The starting design was a nanobody (VHH) modelled against a putative pre-16S rRNA nuclease from Bacillota, with its framework against a target loop and its CDRs spread over neighbouring helices and a strand. All structures and binding outcomes described here came from computational prediction, and none was measured.

Target sequence: MQRKMGIDYGDKRIGIALTDALCIISSPYEVYQNKGIDDAISHIASLVKEYNVCEIAMGLPVNMDGTEGERAILHREIGEKIAIQTGVKVFYIDERLTSAEAEEILISSGVRREKRKELIDKISAQIILQTHIESKRGL

Starting nanobody, numbered sequentially along the chain: EVQLVESGGGLVQAGESLRLSCAASGSTSGIVIMGWYRQPPGKQREGVAAIFALGRTSYAESVKGRFAISKANAKNTVYLQMNSLRPEDTAVYYCKVQQLLRNYWGQGTQVTVSS

A model of the two together, with the target as the first chain:
């Protein structure tokens, strides 16, 4: 039984989401404290093995004009290291809209402003993963 | 805390339609996603369809084009329109609601599709 994983990589914290079996509906799984790239990759690799992950969707922090700066290049490098370590294909999802969408969902759901900030990290990984699931139809 | 009331299940013949509904009540602020899962006889529960607060939807490949998920925001109710039903759609259907980071499940409603 295979799952898909979503990753919102951050300097301090890493948001991780998983799907159900059959890979249809994403849920937040974890916020992992980032202790450095090698530790983060090792942790992600252990989860890939534990949950039989078949695909990874990773957020890509492109600039608002659509260009890729230093952070996007770094995230691609991290994603490729994960792909090499795990043997699992990594897909990159434009983050320009996912954090904004996570916040808009929380607002429309009636979540108070002071609570939104603490939830966005967890829900952003869920949104990244769900966006990936929805886009697979175009392959 | 959220309470879920499911309805609309039953026995139908292949090719017919059913509409499931799931009403969320109680403290309903912070609902992020609502969806449907099903458990076929002797199998594990599987995701069927989901709808986010902003209206984005996701479907299992096996039901795409036949099932449609929708919601009525004012009533915190999610619907699953199930068309062209097949015997393999026979299952207990469960509503799931994610409120913030918490998940709530309905009691389930039986859908049986005979040949």
């Amino acid at each position: 039984m295979q799952r898909k994983m979503g990753i919102d990589y951050g300097d301090k914290r890493i948001g991780i989401a998983l799907t159900d079996a059959l890979c249809i509906i994403s849920s937040p799984y974890e916020v992992y404290q980032n202790k450095g790239i090698d530790d983060a990759i090792s942790h992600i690799a252990s989860l890939v093995k534990e949950y039989n992950v078949c695909e990874i969707a990773m957020g890509l922090p492109v600039n608002m004009d659509g260009t890729e700066g230093e952070r996007a290049i770094l995230h691609r490098e991290i994603g490729e290291k994960i792909a090499i370590q795990t043997g699992v294909k990594v897909f990159y999802i434009d983050e320009r809209l996912t954090s904004a969408e996570a916040e808009e969902i929380l607002i429309s759901s009636g979540v108070r402003r002071e609570k939104r900030k603490e939830l966005i990290d967890k829900i952003s990984a869920q949104i990244i993963l769900q966006t990936h699931i929805e886009s697979k139809r175009g392959l | 805390e959220v309470q879920l009331v499911e309805s609309g299940g039953g026995l139908v013949q292949a090719g017919e339609s059913l509409r499931l509904s799931c009403a969320a009540s109680g403290s309903t602020s912070g609902i992020v996603i609502m969806g449907w899962y099903r458990q076929p006889p002797g199998k594990q529960r599987e995701g069927v369809a989901a709808i986010f607060a902003l209206g984005r939807t996701s479907y299992a490949e096996s039901v795409k084009g036949r099932f449609a998920i929708s919601k009525a925001n004012a009533k915190n109710t999610v619907y699953l329109q199930m068309n062209s039903l097949r015997p393999e759609d026979t299952a207990v259907y469960y509503c799931k609601v994610q409120q913030l980071l918490r998940n709530y499940w309905g009691q389930g409603t039986q859908v049986t599709v005979s040949s």

CDR1 hydrogen-bonded to target Ser109, while CDR2 lay along the helices bearing Glu101, Ile105, Ile127 and Gln130. CDR3 reached target Ser27, Pro28, Leu119, Lys122 and Gln126. Each mutant was built on, and compared with, the current lead, initially this design.

The takeaway for A50F/Q98T was that predicted binding deteriorated. In CDR2, Ala50 had rested on target Ile25, and in CDR3, Gln98 had hydrogen-bonded to target Gln126. The mutant could not be placed reliably. Phenylalanine may have been too bulky, or threonine too short to reach its partner.

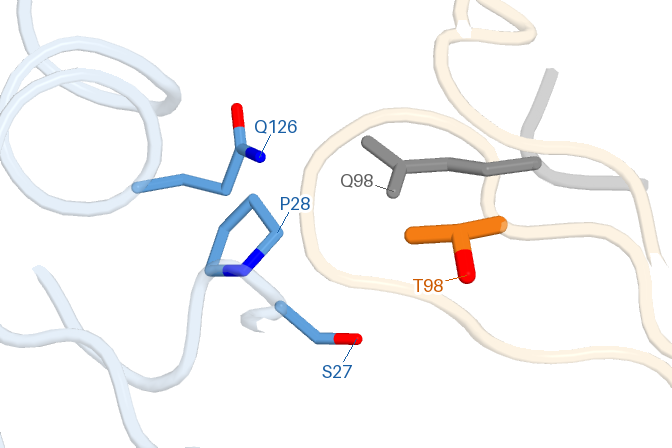
Q98T beside target Ser27, Pro28 and Gln126, with the old side chain gray, the new one orange and target residues blue. These views use one predicted model apiece and draw its polar contacts as dashes; some don't hold up in repeat predictions, and the text doesn't count them.

V32I/R56K in the binder was predicted to be on par with the current lead, which was retained. Ile32 in CDR1 still lay against target Ile105. Lys56 in CDR2 kept the salt bridges to target Glu101 and Glu134, although the bond to Thr131 and hydrogen bonds elsewhere lapsed. Positive charge apparently mattered more here than arginine's shape.

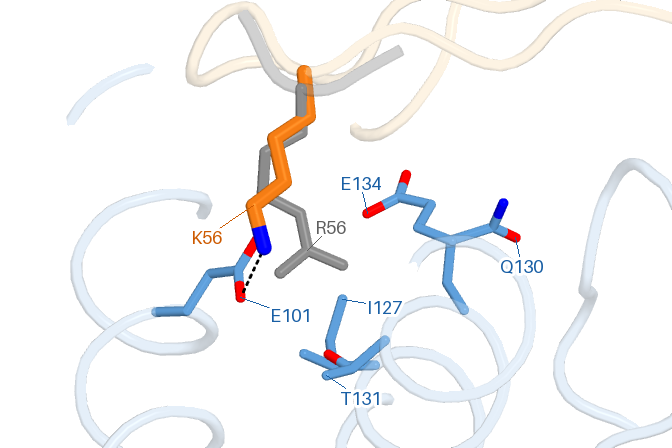
R56K near target Glu101, Thr131 and Glu134.

The consequence of L54S/R56S was greatly weakened predicted binding. These CDR2 changes shortened the leucine that had covered target Glu104 and Ile105 and removed the charge facing Glu101 and Glu134. No dependable pose emerged, plausibly because serine could not replace the salt bridges.

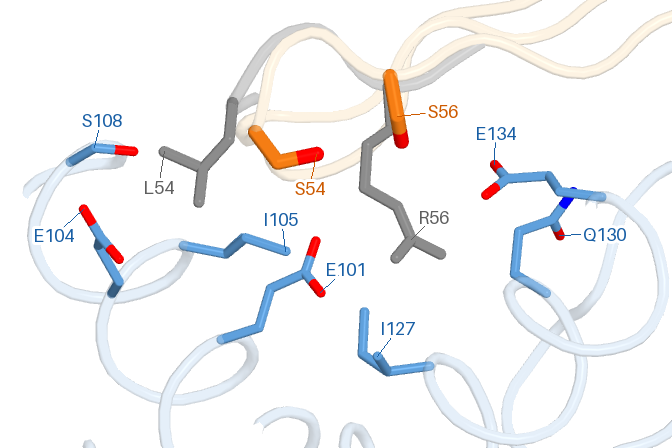
L54S/R56S laid onto the earlier pose, near target Glu101, Glu104, Ile105 and Glu134.

For L54F/R56F, predicted binding declined. The placement was again uncertain. Aromatic rings supplied bulk but no counter-charge for this acidic patch of the target, which may explain the loss.

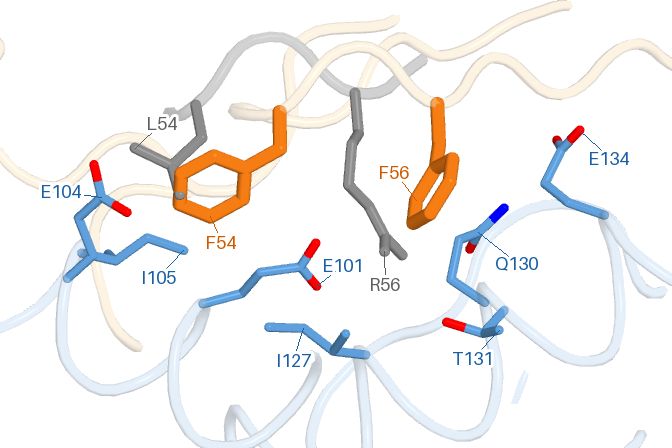
L54F/R56F near target Glu101, Glu104, Ile105 and Glu134.

L54S/S58I/Q98E gave a far better predicted binder and became the current lead. Ser54 still touched target Glu104 and Ile105, which pointed to the removal of Arg56 as the likelier problem in L54S/R56S. Ile58 in CDR2 exchanged hydrogen bonds to target Ile24 and Gln130 for packing against both, and Glu98 bonded to Ser27 as well as Gln126. Binder Ser29 also gained a bond to the target Gly110 backbone. Added nonpolar contact and better polar anchoring may both have contributed.

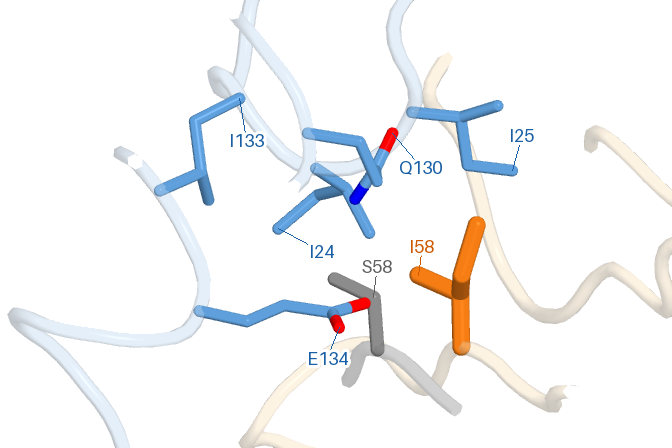
S58I beside target Ile24, Ile25 and Gln130.

I31Y/E98N resulted in much weaker predicted binding. Tyr31 in CDR1, like the isoleucine, only grazed target Ser109. Asn98 lay on target Pro28 but lost the bonds to Ser27 and Gln126, probably because it was too short. Binder Ser29 and Ile58 also lost contacts.

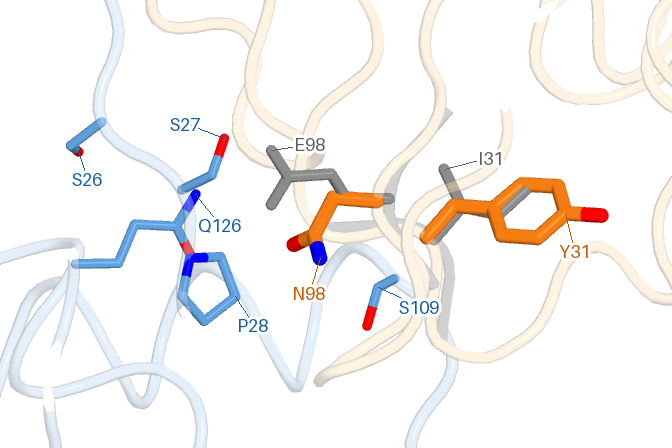
I31Y/E98N near target Ser27, Pro28, Ser109 and Gln126.

With G30D/T57S, binding was predicted to deteriorate. Asp30 in CDR1 kept the backbone bond to target Ser109, while Ser57 in CDR2 gave up a marginal contact with Glu134. Binder Ser29 let go of target Gly110, and Ile58 of target Ile24. A carboxylate may have sat poorly near the backbone carbonyls at this helix end.

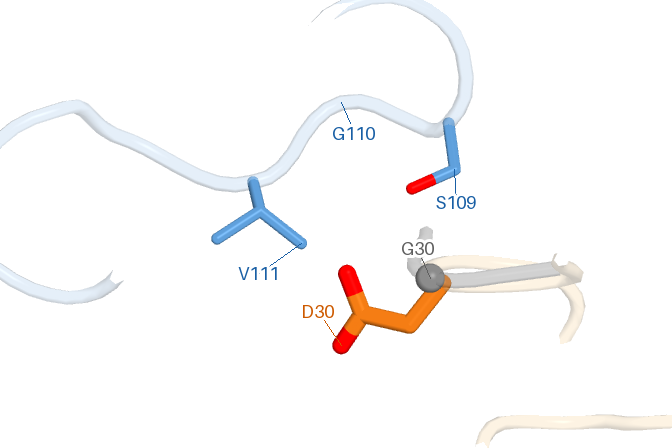
G30D beside target Ser109, Gly110 and Val111.

G30N/R56S/L100F was likely a much poorer binder than the current lead. Gly30 had bonded to target Ser109, Arg56 had paired with the glutamates, and Leu100 in CDR3 had touched target Leu119. The mutant's position was unresolved. Loss of the charge at 56 was again a plausible cause, though the changes could not be separated.

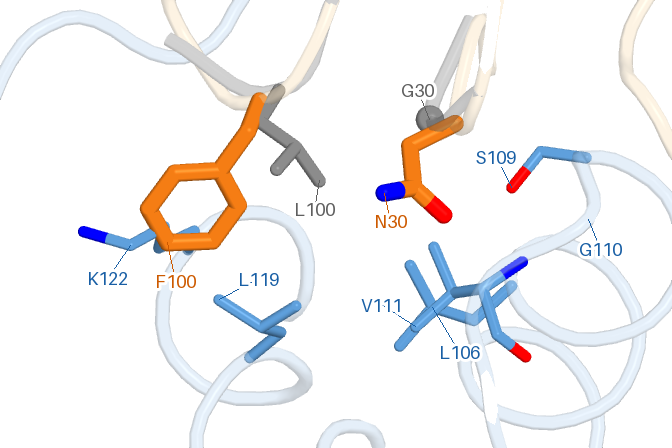
G30N and L100F laid onto the earlier pose, near target Ser109, Val111 and Leu119.

The consequence of F52G/L101F was a steep fall in predicted binding. Phe52 in CDR2 had spanned target Ile105, Ile127 and Gln130, and Leu101 in CDR3 had lain against Pro28 and Lys122. No credible complex was obtained. Glycine presumably left the isoleucines uncovered, obscuring any effect of Phe101.

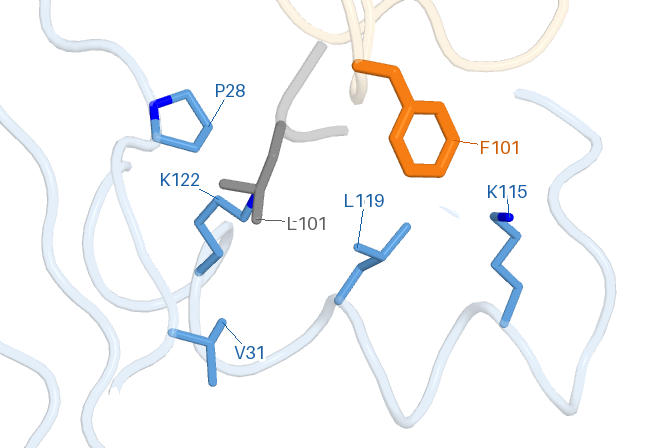
L101F near target Pro28, Leu119 and Lys122.

The takeaway for F52Y/L101W was that predicted binding improved, and it became the current lead. Tyr52 preserved the contacts of the phenylalanine. Trp101 kept target Pro28 and Lys122, extended to target Tyr29, Glu30 and Val31, and hydrogen-bonded to the Lys122 backbone. The broad indole and its NH donor offered the likelier explanation, although neither change was tested alone.

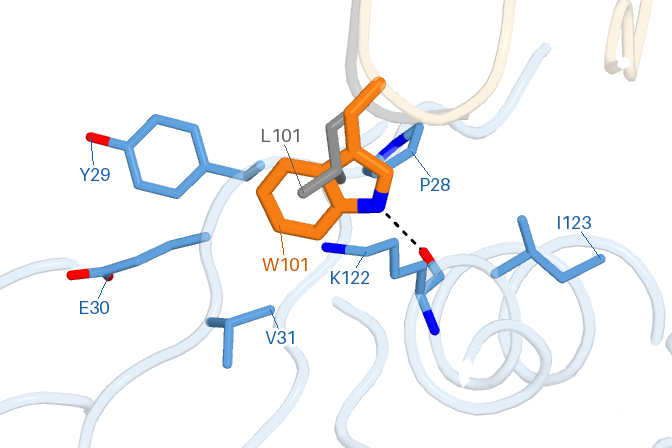
L101W among target Pro28, Tyr29, Glu30, Val31 and Lys122.

S29A/E98S/L100W was expected to bind far more weakly than the current lead. Ala29 in CDR1 lost the bond to target Gly110, and Ser98 the bond to Gln126. Trp100 gained packing on target Leu106, Val111, Leu119 and Lys122, but neighbouring Trp101 lost its backbone bond and part of its footprint. The extra bulk apparently did not compensate for the missing polar anchors.

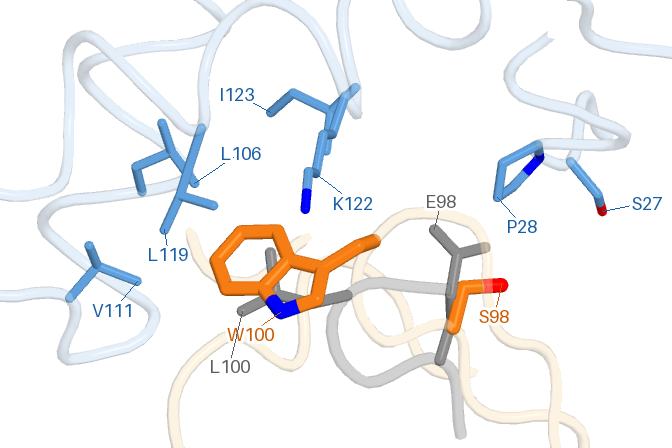
E98S and L100W near target Pro28, Leu106, Val111, Leu119 and Lys122.

A53R/K96F led to sharply weakened predicted binding. Ala53 in CDR2 had fitted against target Ser108 and Ser109, and Lys96 in CDR3 had hydrogen-bonded to Ser27. The mutant had no well-defined pose. Arginine may have crowded the helix, and phenylalanine could not supply the lysine's bond.

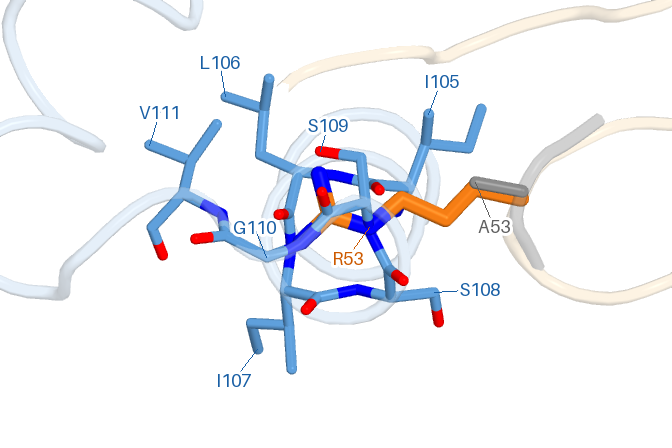
A53R laid onto the earlier pose, beside target Ser108 and Ser109.

For G30N/I33F, predicted binding improved, making this CDR1 mutant the current lead. Asn30 retained the backbone bond to target Ser109, added bonds to the Ser109 and Gly110 backbone, and touched Val111. Its amide could donate hydrogen bonds where aspartate could not, and its earlier poor showing had perhaps reflected the accompanying changes. Phe33 settled onto target Ile25, which isoleucine had only brushed. These gains seemingly outweighed the loss of binder Ser29's bond and some Trp101 packing.

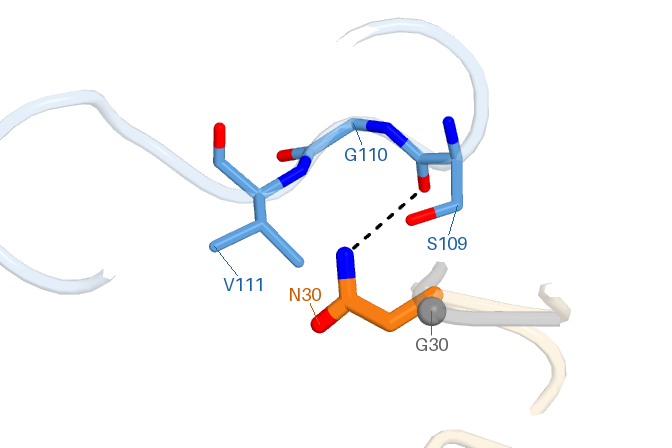
G30N beside target Ser109, Gly110 and Val111.

Y52N/I58Q produced what was likely a far poorer binder. Asn52 kept target Ile105 but no longer reached Ile127. Gln58 gained contact with target Ile25 and a bond to the Ser26 backbone, yet binder Val32 left Ile105, and Tyr37 and Lys96 lost their bonds to Ser27. Polar amides appeared to be poor substitutes for nonpolar packing here.

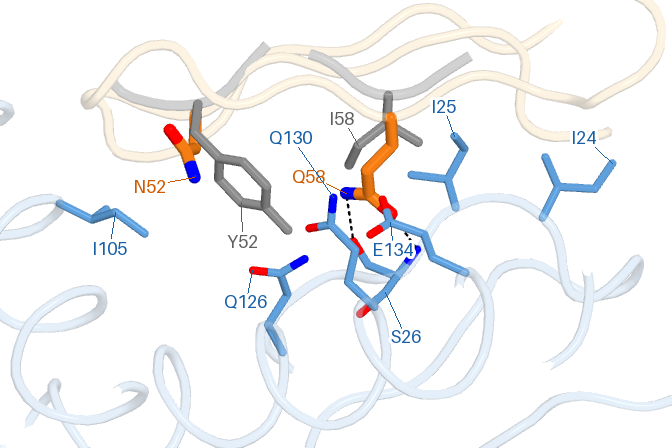
Y52N/I58Q near target Ile25, Ser26, Ile105 and Gln130.

The consequence of I31K/Y52D was severely weakened predicted binding. Ile31 had made little contact, whereas Tyr52 had covered target Ile105 and Ile127. The mutant's orientation could not be established. Aspartate would have put a charge against nonpolar side chains, and, as with glycine and asparagine, the ring was gone.

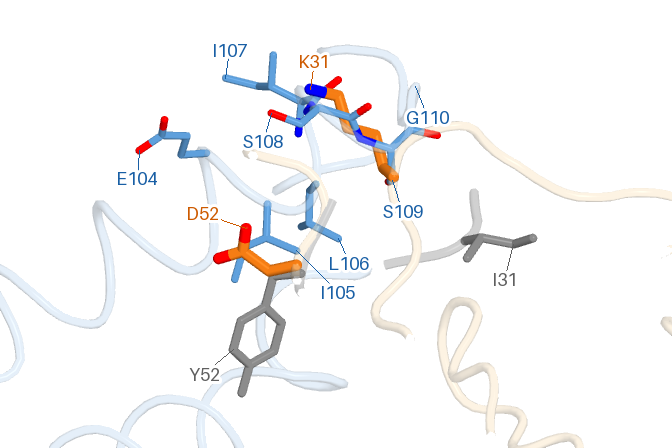
I31K/Y52D laid onto the earlier pose, near target Glu104, Ile105 and Ser109.

The takeaway for N30G/E98Q was that predicted binding deteriorated. Gly30 kept only its backbone bond to target Ser109, giving up the asparagine's additional bonds and its contact with Val111. Gln98 contacted target Pro28 and Gln126 just as glutamate had. The contacts thus implicated position 30, although an effect of the lost charge could not be excluded.

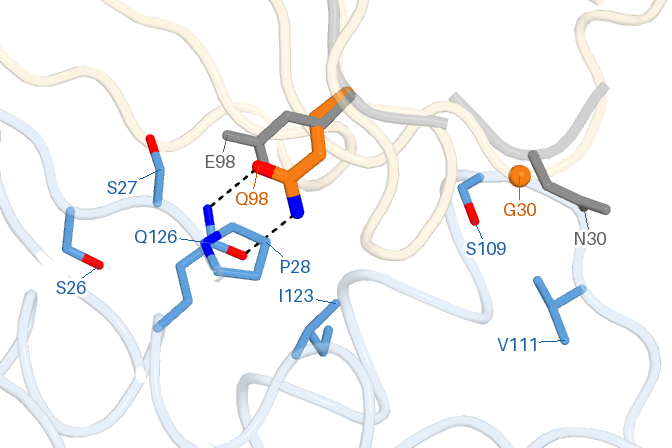
N30G/E98Q near target Pro28, Ser109, Val111 and Gln126.

The best design overall carried G30N/I33F/F52Y/L54S/S58I/Q98E/L101W. Its interface was modelled with confidence, and it was predicted to bind far better than the starting nanobody.

Final sequence: EVQLVESGGGLVQAGESLRLSCAASGSTSNIVFMGWYRQPPGKQREGVAAIYASGRTIYAESVKGRFAISKANAKNTVYLQMNSLRPEDTAVYYCKVEQLWRNYWGQGTQVTVSS

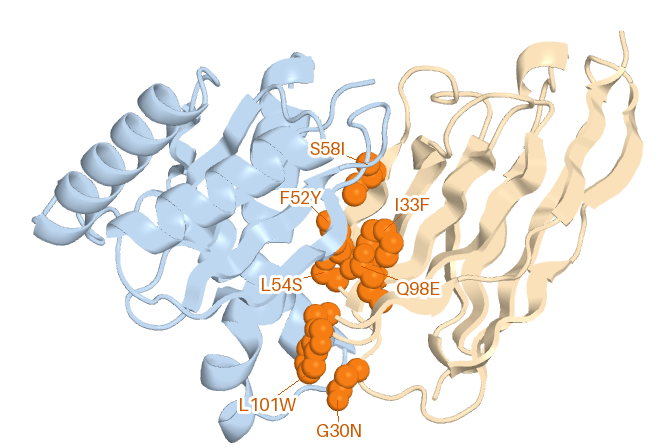
The final complex, with the target pale blue, the binder pale orange and side chains that differ from the start as orange spheres.

Taken together, the predictions favored an aromatic ring at binder position 52 over target Ile105 and Ile127, and a positive charge at 56 facing target Glu101. They also favored a long polar side chain at 98, with glutamate in the best designs, reaching target Gln126. The improved mutants carried Asn30 against the target Ser109–Gly110 backbone, Phe33 on Ile25, Ile58 on Gln130, and Trp101 against Pro28 and Lys122. Serine sufficed at 54, and Lys96 and the framework held the target's Asp20–Ser27 stretch.

The predictions argued against removing the ring at 52 or the charge at 56, and against shortening 98. More tentatively, they disfavored aspartate at 30, phenylalanine at 96 and added bulk at 50, 53 or 100. Because every mutant combined changes, these preferences remained inferences.